# A nanobody against the strand edge and helix of a fish phosphatase

The starting design was a 125-residue nanobody docked against a protein-tyrosine-phosphatase sequence from Notothenioidei. All structures and outcomes here are model predictions, plausible but never checked by measurement.

Target: MLQLCQVTRSLFISNCRSACSEELLQRENITFVINVSKKQPFPADVQRWQTLRIPVYDDPNEDLLSHFDRSADSIQQEALRGGRSLVYCKNGRSRSATICIAYLMKHREMKLFEAKLVRNI

Starting nanobody: DVQLVESGGGLVQPGGSLRLSCAASGRIDPSADMGWFRQAPGKAREFVVAIDSGGMTRDAVSLEGRFTISRDNAKNTVYLQINSLRPEDTAVYYCASTAGPPSVVSYLEKDYKYWGQGTLVTVSS

Predicted structure:
């Protein structure tokens, strides 16, 4: 099932298959696409979206922490200008969720366990 | 105090490829972002792509694999590989660098302090 899961009014999370559905991105008015992977593709016609790549493998040794501040600030910048962001990785459960949690903790003052509970919706 | 020198521009046929280089020298902040802007004839200069010291990249416009940025921190050099060139890619390509690490990898021209002289890419039609 292809879907974008809403985290906030302006922030979505998904797996790569759903993120590559241009119809879904247009329907949800996505303006900014954050790809948390080294090798997963962007949507085919990404001319319509600004993009950010966080180049990490799905590997516990990858340094995702060093990207938290800048990625969280990028999501907030887009939200403040009226845009809507999508964060994805291959499966939409680990890397992308971690970046979304970093944003929620930094800019929405949510505690870690609350952010995990929102993710399960 | 920071000099940026672009190279690799030239005349190419549609469908061709170019690799642009930007060598940085002087008092380089190793945490600074580096990026590429371009200015087509009669148009404003526009953001193409940027990369931070950790490899995070930002595009204002999707390049669909036609444009690939890379960075060699040991050489203080960034590269822009441009494939499948089209006439609309004709522009002066500028390398730019921030003074230090901004809070985001910026697409805004005003956030870039140091600029190269530009290298002309012409795609014949």
């Amino acid at each position: 099932m292809l879907q974008l899961c809403q985290v906030t009014r302006s922030l979505f999370i998904s797996n790569c298959r759903s993120a590559c559905s241009e119809e879904l991105l247009q329907r949800e008015n996505i303006t900014f696409v954050i790809n948390v992977s080294k090798k997963q593709p962007f949507p085919a016609d990404v001319q319509r979206w600004q993009t950010l790549r966080i180049p990490v493998y799905d590997d516990p040794n990858e340094d995702l922490l060093s990207h938290f501040d800048r990625s969280a600030d990028s999501i907030q910048q887009e939200a403040l200008r009226g845009g809507r962001s999508l964060v994805y990785c291959k499966n939409g459960r680990s890397r992308s969720a971690t970046i979304c949690i970093a944003y929620l903790m930094k800019h929405r003052e949510m505690k870690l366990f609350e952010a995990k509970l929102v993710r399960n919706i | 105090d920071v000099q940026l020198v672009e190279s690799g521009g030239g005349l190419v046929q549609p469908g061709g490829s170019l690799r642009l280089s930007c060598a940085a020298s002087g008092r380089i902040d190793p945490s600074a972002d580096m990026g590429w802007f371009r200015q087509a004839p009669g148009k404003a200069r526009e953001f193409v792509v940027a990369i931070d010291s950790g490899g995070m990249t930002r595009d204002a416009v999707s390049l669909e694999g036609r444009f690939t940025i890379s960075r060699d921190n040991a050489k203080n050099t960034v590269y822009l590989q441009i494939n499948s060139l089209r006439p609309e890619d004709t522009a002066v390509y500028y390398c730019a660098s921030t003074a230090g690490p901004p809070s985001v990898v910026s697409y805004l021209e005003k956030d870039y302090k140091y600029w190269g002289q530009g290298t002309l890419v012409t795609v014949s039609s």

Numbering runs sequentially along each chain, without an antibody scheme.

CDR2 lay along a target strand, with binder Thr57 and Asp59 pairing backbone to backbone with target Arg53 and Thr51. Binder Met56 packed against target Leu52, Ile54, His67 and Arg70, while binder Arg58 rested on target Phe32 and hydrogen-bonded to target Gln50 and Gln77.

On the neighbouring helix, target Arg70 formed salt bridges with binder Asp33 and Asp52, and hydrogen bonds with the CDR3 backbone at Pro102 and Val104. Each mutant was built on the incumbent, meaning the best design up to that point.

## The strand edge and nearby CDR3 residues

With Thr57→Trp/Ser103→Glu, modelled binding fell far below that of the starting design. No reliable pose emerged, so there were no new contacts to inspect. Binder Thr57 had paired with target Arg53, and binder Ser103 had grazed target Asp69, Arg70 and Asp73. A bulky indole may have disturbed the pairing, or the glutamate may have been repelled by the aspartates.

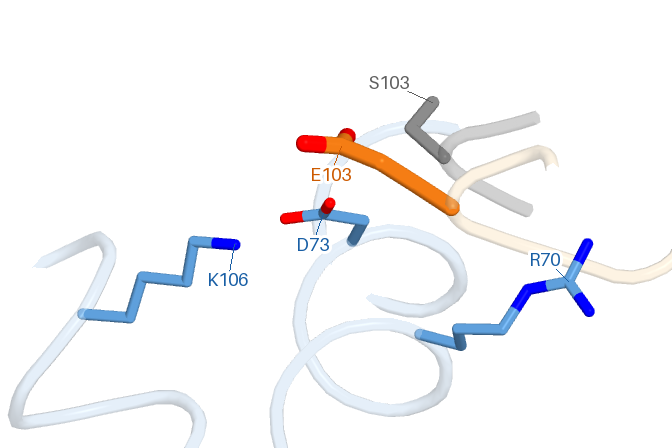
Ser103→Glu overlaid on the earlier pose near target Arg70, Asp73 and Lys106, with the old side chain gray, the new one orange and target residues blue. Dashes in these pictures mark polar contacts in a single prediction; the text goes by what most predictions agree on, which may be fewer bonds.

Asp59→Ala was predicted to improve recognition of the target, and this mutant became the incumbent. The backbone bond to target Thr51 survived, so it did not need the carboxylate. Elsewhere, binder Val61 gained packing on target Arg48 and Trp49, and binder Ser103 on target Asp73. A smaller, uncharged side chain probably let the surfaces settle closer.

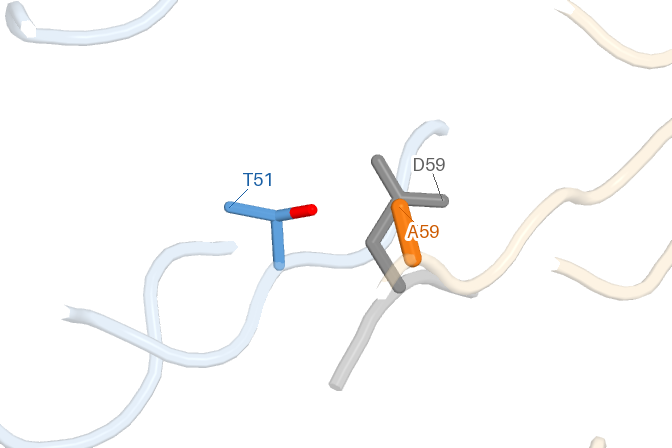
Asp59→Ala beside target Thr51.

Swapped into the incumbent, Thr57→Ile/Ala59→Gly boosted computed binding, and both edits were carried forward. Binder Ile57 kept the pairing with target Arg53, and like threonine it is β-branched, which suits a strand. Binder Gly59 kept its pairing with target Thr51 and added another hydrogen bond to that residue through its backbone. Either edit could have supplied the gain.

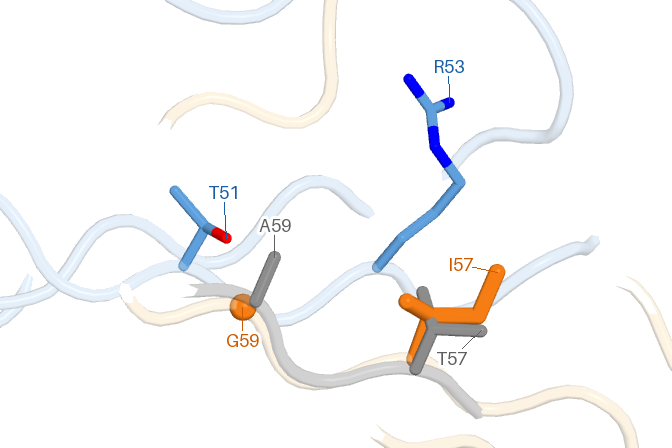
Thr57→Ile/Ala59→Gly with target Thr51 and Arg53.

Predicted affinity after Arg58→Thr/Val105→Gln was greatly reduced, and the model could not place the nanobody with confidence. Binder Arg58 had reached target Phe32, Gln50 and Gln77, a span that threonine is too short to cover. Binder Val105 had only brushed target Arg70, making the lost arginine the likelier cause, though it was not tested alone.

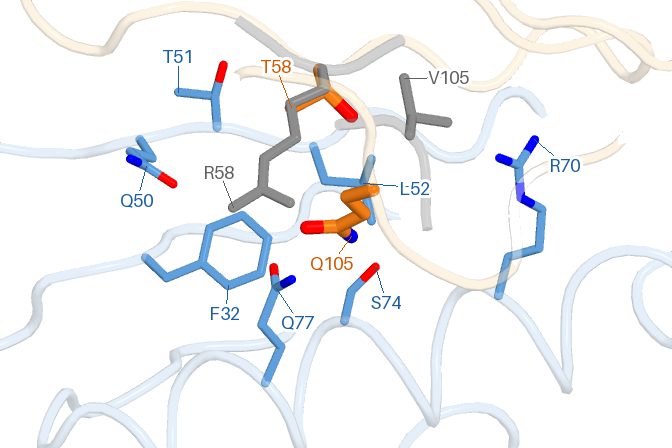
Arg58→Thr/Val105→Gln overlaid on the earlier pose, with target residues including Phe32, Gln50, Arg70 and Gln77.

## Between the strand and the helix

Per the model, Met56→Ile/Gly59→Asp sent binding sharply downward, leaving no dependable pose. Binder Met56 had lain against target Leu52, His67 and Arg70, where a shorter, branched isoleucine might fit poorly. The other edit put a carboxylate back where binder Gly59 had sat against target Thr51, so both were suspects.

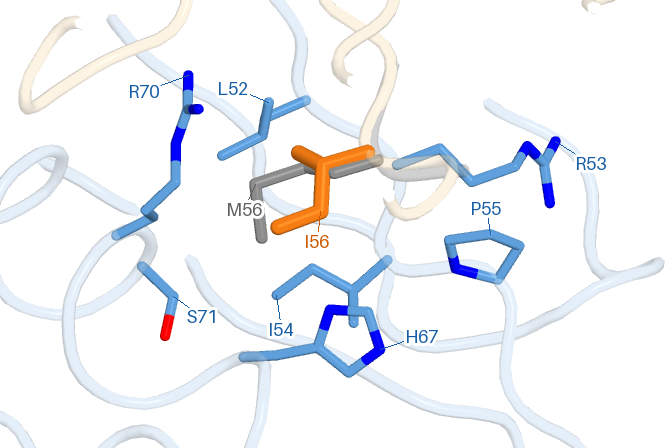
Met56→Ile among target Leu52, Ile54, His67 and Arg70.

Recognition was expected to deteriorate severely with Met56→Trp/Val104→Tyr, for which the docking was also uncertain. Tryptophan is hydrophobic, but it lacks the flexibility that presumably let methionine fit between strand and helix. Binder Val104 had packed on target Asp73 and Ser74, and tyrosine may have crowded that spot too.

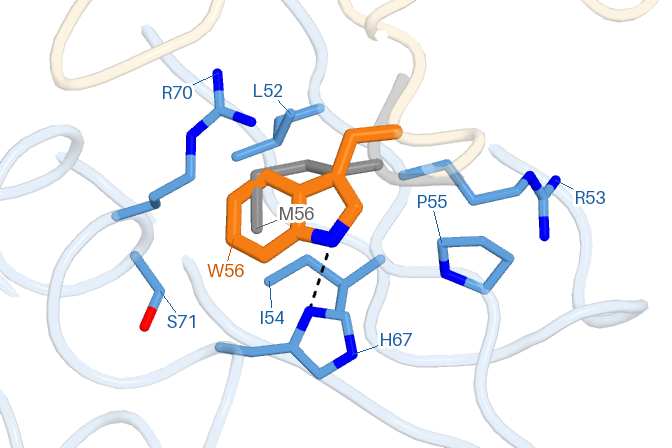
Met56→Trp among target Leu52, Ile54, His67 and Arg70.

## The helix face and its polar rim

Introducing Asp33→Tyr/Tyr107→Gln badly impaired predicted binding, and no trustworthy pose was found. Binder Asp33 had formed a salt bridge with target Arg70, which neutral tyrosine cannot reproduce. Binder Tyr107 had packed on target Gln50. Losing the charge pair is a plausible explanation, but the two edits could not be separated.

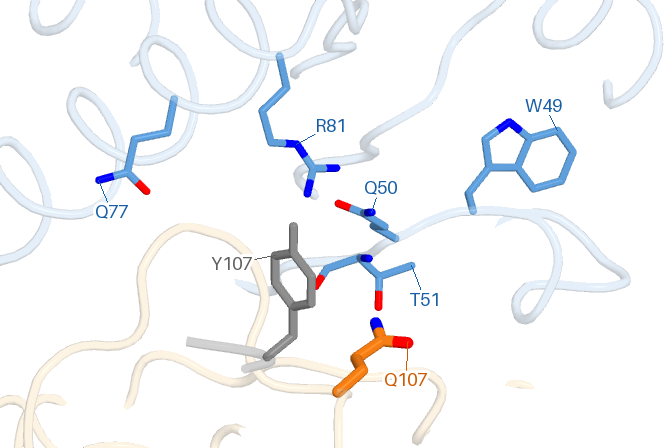
Tyr107→Gln near target Gln50, Gln77 and Arg81.

Computed affinity after Val104→Thr/Tyr107→His was reduced. Binder Thr104 kept valine's backbone bond to target Arg70 and its packing on target Asp73 and Ser74, and binder His107 still lay on target Gln50. The visible loss was elsewhere, in the hydrogen bond from binder Arg58 to target Gln77. The local contacts did not explain why it broke.

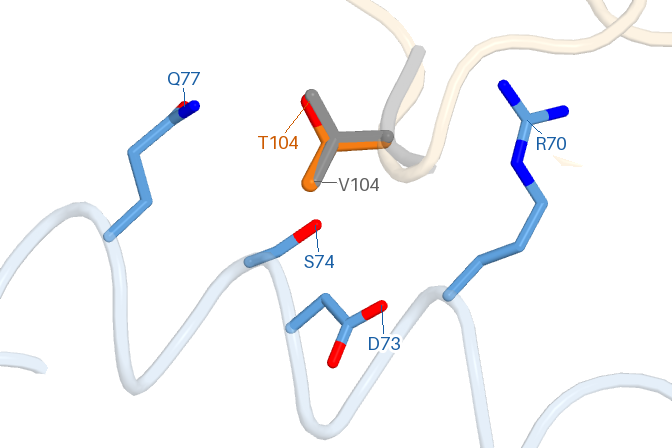
Val104→Thr against target Arg70, Asp73, Ser74 and Gln77.

In the model, Gly54→Asn/Val104→Ser moved binding downward. Binder Asn54, like the glycine, only skimmed target Pro55 and His67, adding a light touch on target Ser66. Binder Ser104 kept its contacts with target Arg70 and Ser74 but stopped packing on target Asp73. It also hydrogen-bonded to target Gln77 while binder Arg58 lost that partner, so the serine may have competed for it.

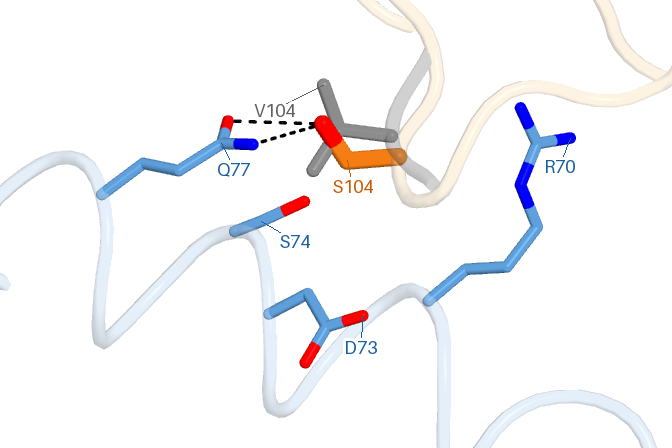
Val104→Ser against target Arg70, Asp73, Ser74 and Gln77.

## The CDR2 turn

Met56→Ile/Ile57→Leu was predicted to weaken recognition greatly. Binder Ile56 still packed on target Leu52 and His67, but no longer on target Arg70 as methionine had. Binder Leu57 kept the backbone pairing and added packing on target Arg53, while binder Val61 lost contact with target Gln47. Together with the earlier edits at 56, this suggested that methionine's long, unbranched shape mattered.

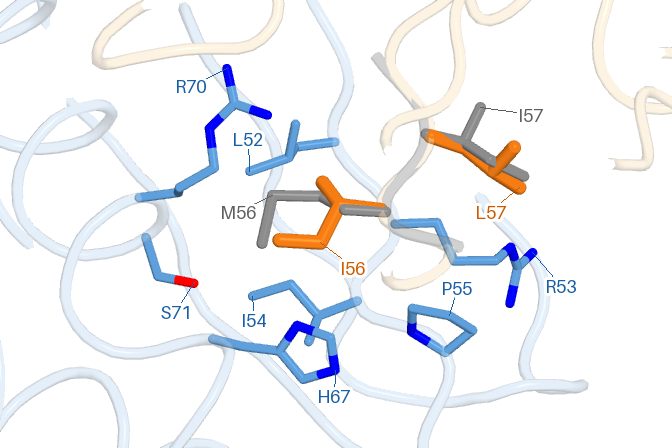
Met56→Ile/Ile57→Leu with target Leu52, Arg53, His67 and Arg70.

Placed in the incumbent, Gly55→Arg/Ser103→Val cut modelled binding drastically, with no convincing pose. Binder Gly55 had sat lightly against target Arg53 and Pro55, so arginine would bring both bulk and like charge, and might strain the turn. Binder Ser103 had packed on target Asp73, a polar neighbour less suited to valine. Either edit could have been responsible.

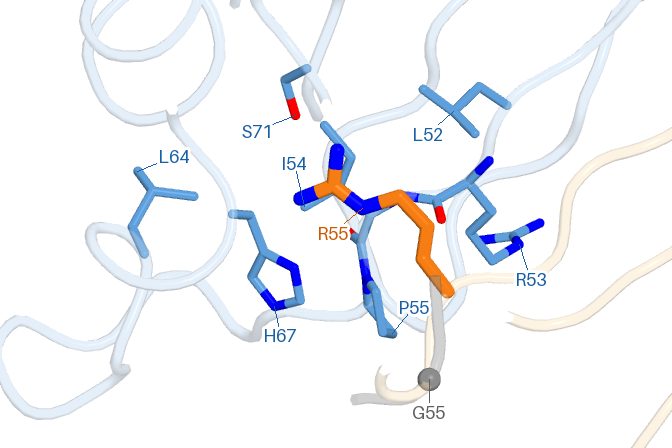
Gly55→Arg overlaid on the earlier pose near target Arg53, Pro55 and His67.

## CDR3 and the end of the helix

Predicted affinity after Pro102→Leu/Tyr107→Asp was improved, making this mutant the incumbent. Binder Leu102 kept proline's backbone bond to target Arg70. Binder Asp107 packed on target Gln50 as tyrosine had, but added a hydrogen bond to it and a salt bridge with target Arg81. Binder Arg58 now also lay near target Arg81, and the aspartate may have offset that repulsion. The new contacts pointed to position 107, although a contribution from leucine could not be excluded.

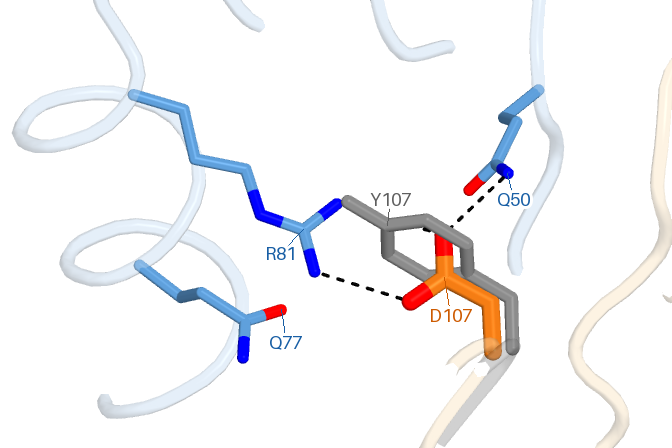
Tyr107→Asp with target Gln50, Gln77 and Arg81.

According to the model, binding dropped steeply after Val104→Arg/Asp107→His. Binder Arg104 kept the backbone bond to target Arg70, but traded packing on target Asp73 and Ser74 for Gln77, bringing its charge close to target Arg81. Binder His107 gave up the salt bridge and hydrogen bond, and binder Arg58 lost its bonds to both target glutamines. New packing by binder Val61 and Ser62 on target Gln50 and Gln47 evidently did not compensate.

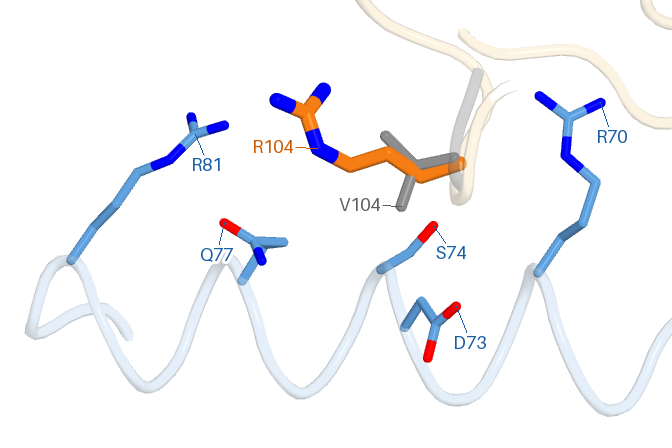
Val104→Arg near target Asp73, Ser74, Gln77 and Arg81.

## The strand beside target Thr51

Recognition was forecast to deteriorate with Gly59→Leu/Val105→Ile. Binder Leu59 kept the backbone pairing with target Thr51 but lost glycine's additional bond, and neighbouring Arg58 came away from target Phe32 and Gln77. Binder Ile105 added only a faint contact with target Leu52 to the one with Arg70. Bulk at 59 may have shifted the adjacent arginine.

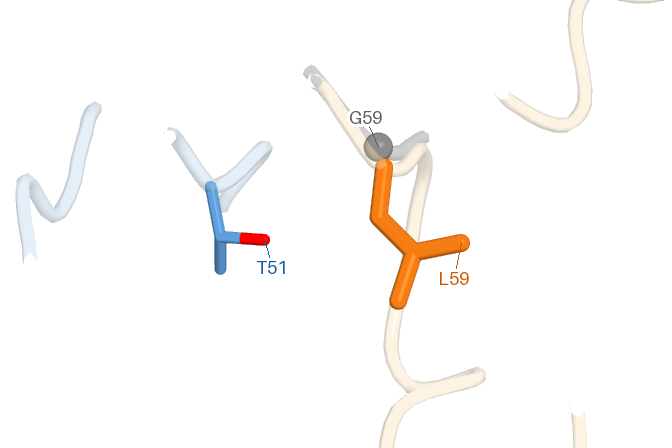
Gly59→Leu beside target Thr51.

Swapped into the incumbent, Gly59→Asp/Val105→Ile impaired computed binding. Binder Asp59 kept the pairing with target Thr51 and replaced glycine's additional backbone bond with one from its side chain, yet binder Arg58 again lost its packing on target Phe32. Binder Ile105 remained marginal, but because it was in both mutants, it could share the blame.

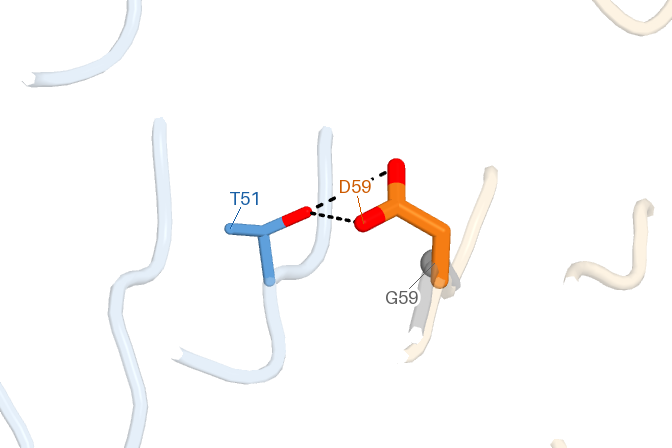
Gly59→Asp beside target Thr51.

Expected affinity after Gly59→Arg alone was greatly reduced, and the pose became unreliable. Glycine had made two backbone-mediated bonds with target Thr51. The long, charged side chain probably obstructed that close approach, and may have been repelled by target Arg53.

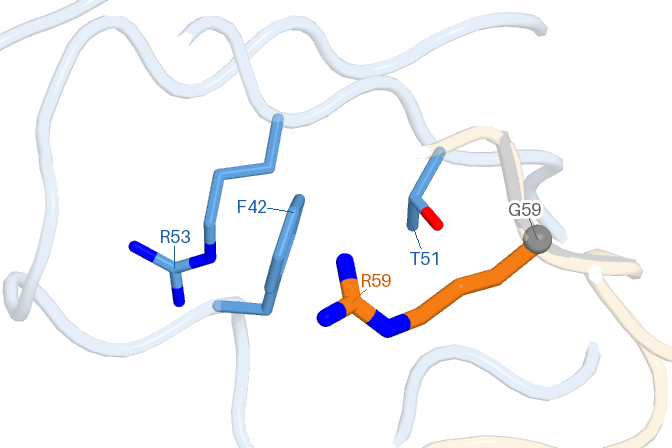
Gly59→Arg overlaid on the earlier pose near target Phe42, Thr51 and Arg53.

## What this target wants from a binder

The best design carried Thr57→Ile/Asp59→Gly/Pro102→Leu/Tyr107→Asp. It was predicted to bind far better than the start, with a confidently modelled interface.

Final nanobody: DVQLVESGGGLVQPGGSLRLSCAASGRIDPSADMGWFRQAPGKAREFVVAIDSGGMIRGAVSLEGRFTISRDNAKNTVYLQINSLRPEDTAVYYCASTAGPLSVVSDLEKDYKYWGQGTLVTVSS

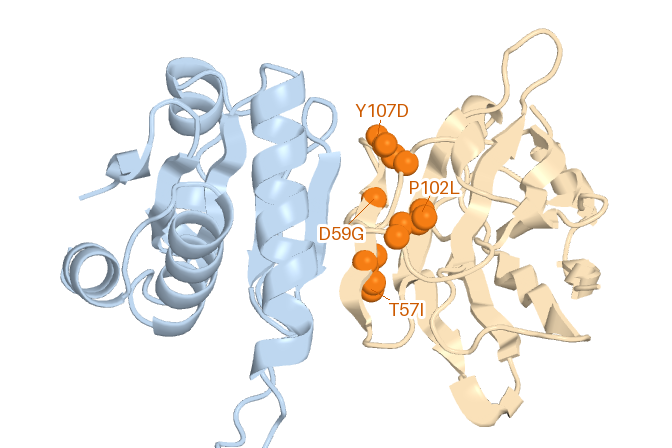
The final complex, with the target pale blue, the binder pale orange and side chains that differ from the start as orange spheres.

Along the strand, the predictions favored backbone pairing with target Thr51 and Arg53, with a very small residue at binder 59 and isoleucine sitting well at 57. They favored keeping flexible Met56 between strand and helix, and long Arg58 reaching target Phe32, Gln50 and Gln77.

On the helix, they favored acids facing the target's arginines: binder Asp33 and Asp52 for Arg70, and binder Asp107 for Arg81. Binder 102 and 104 held target Arg70 through their backbones, and compact, nonpolar Val104 packed on target Asp73 and Ser74.

The clearest thing to avoid was a large side chain at binder 59. The predictions also argued against branched or aromatic residues at 56, polar or bulky ones at 104, positive charge near the target's arginines, and edits that pulled Arg58 from its partners. Most of that evidence came from paired edits, so it is less certain for any single position.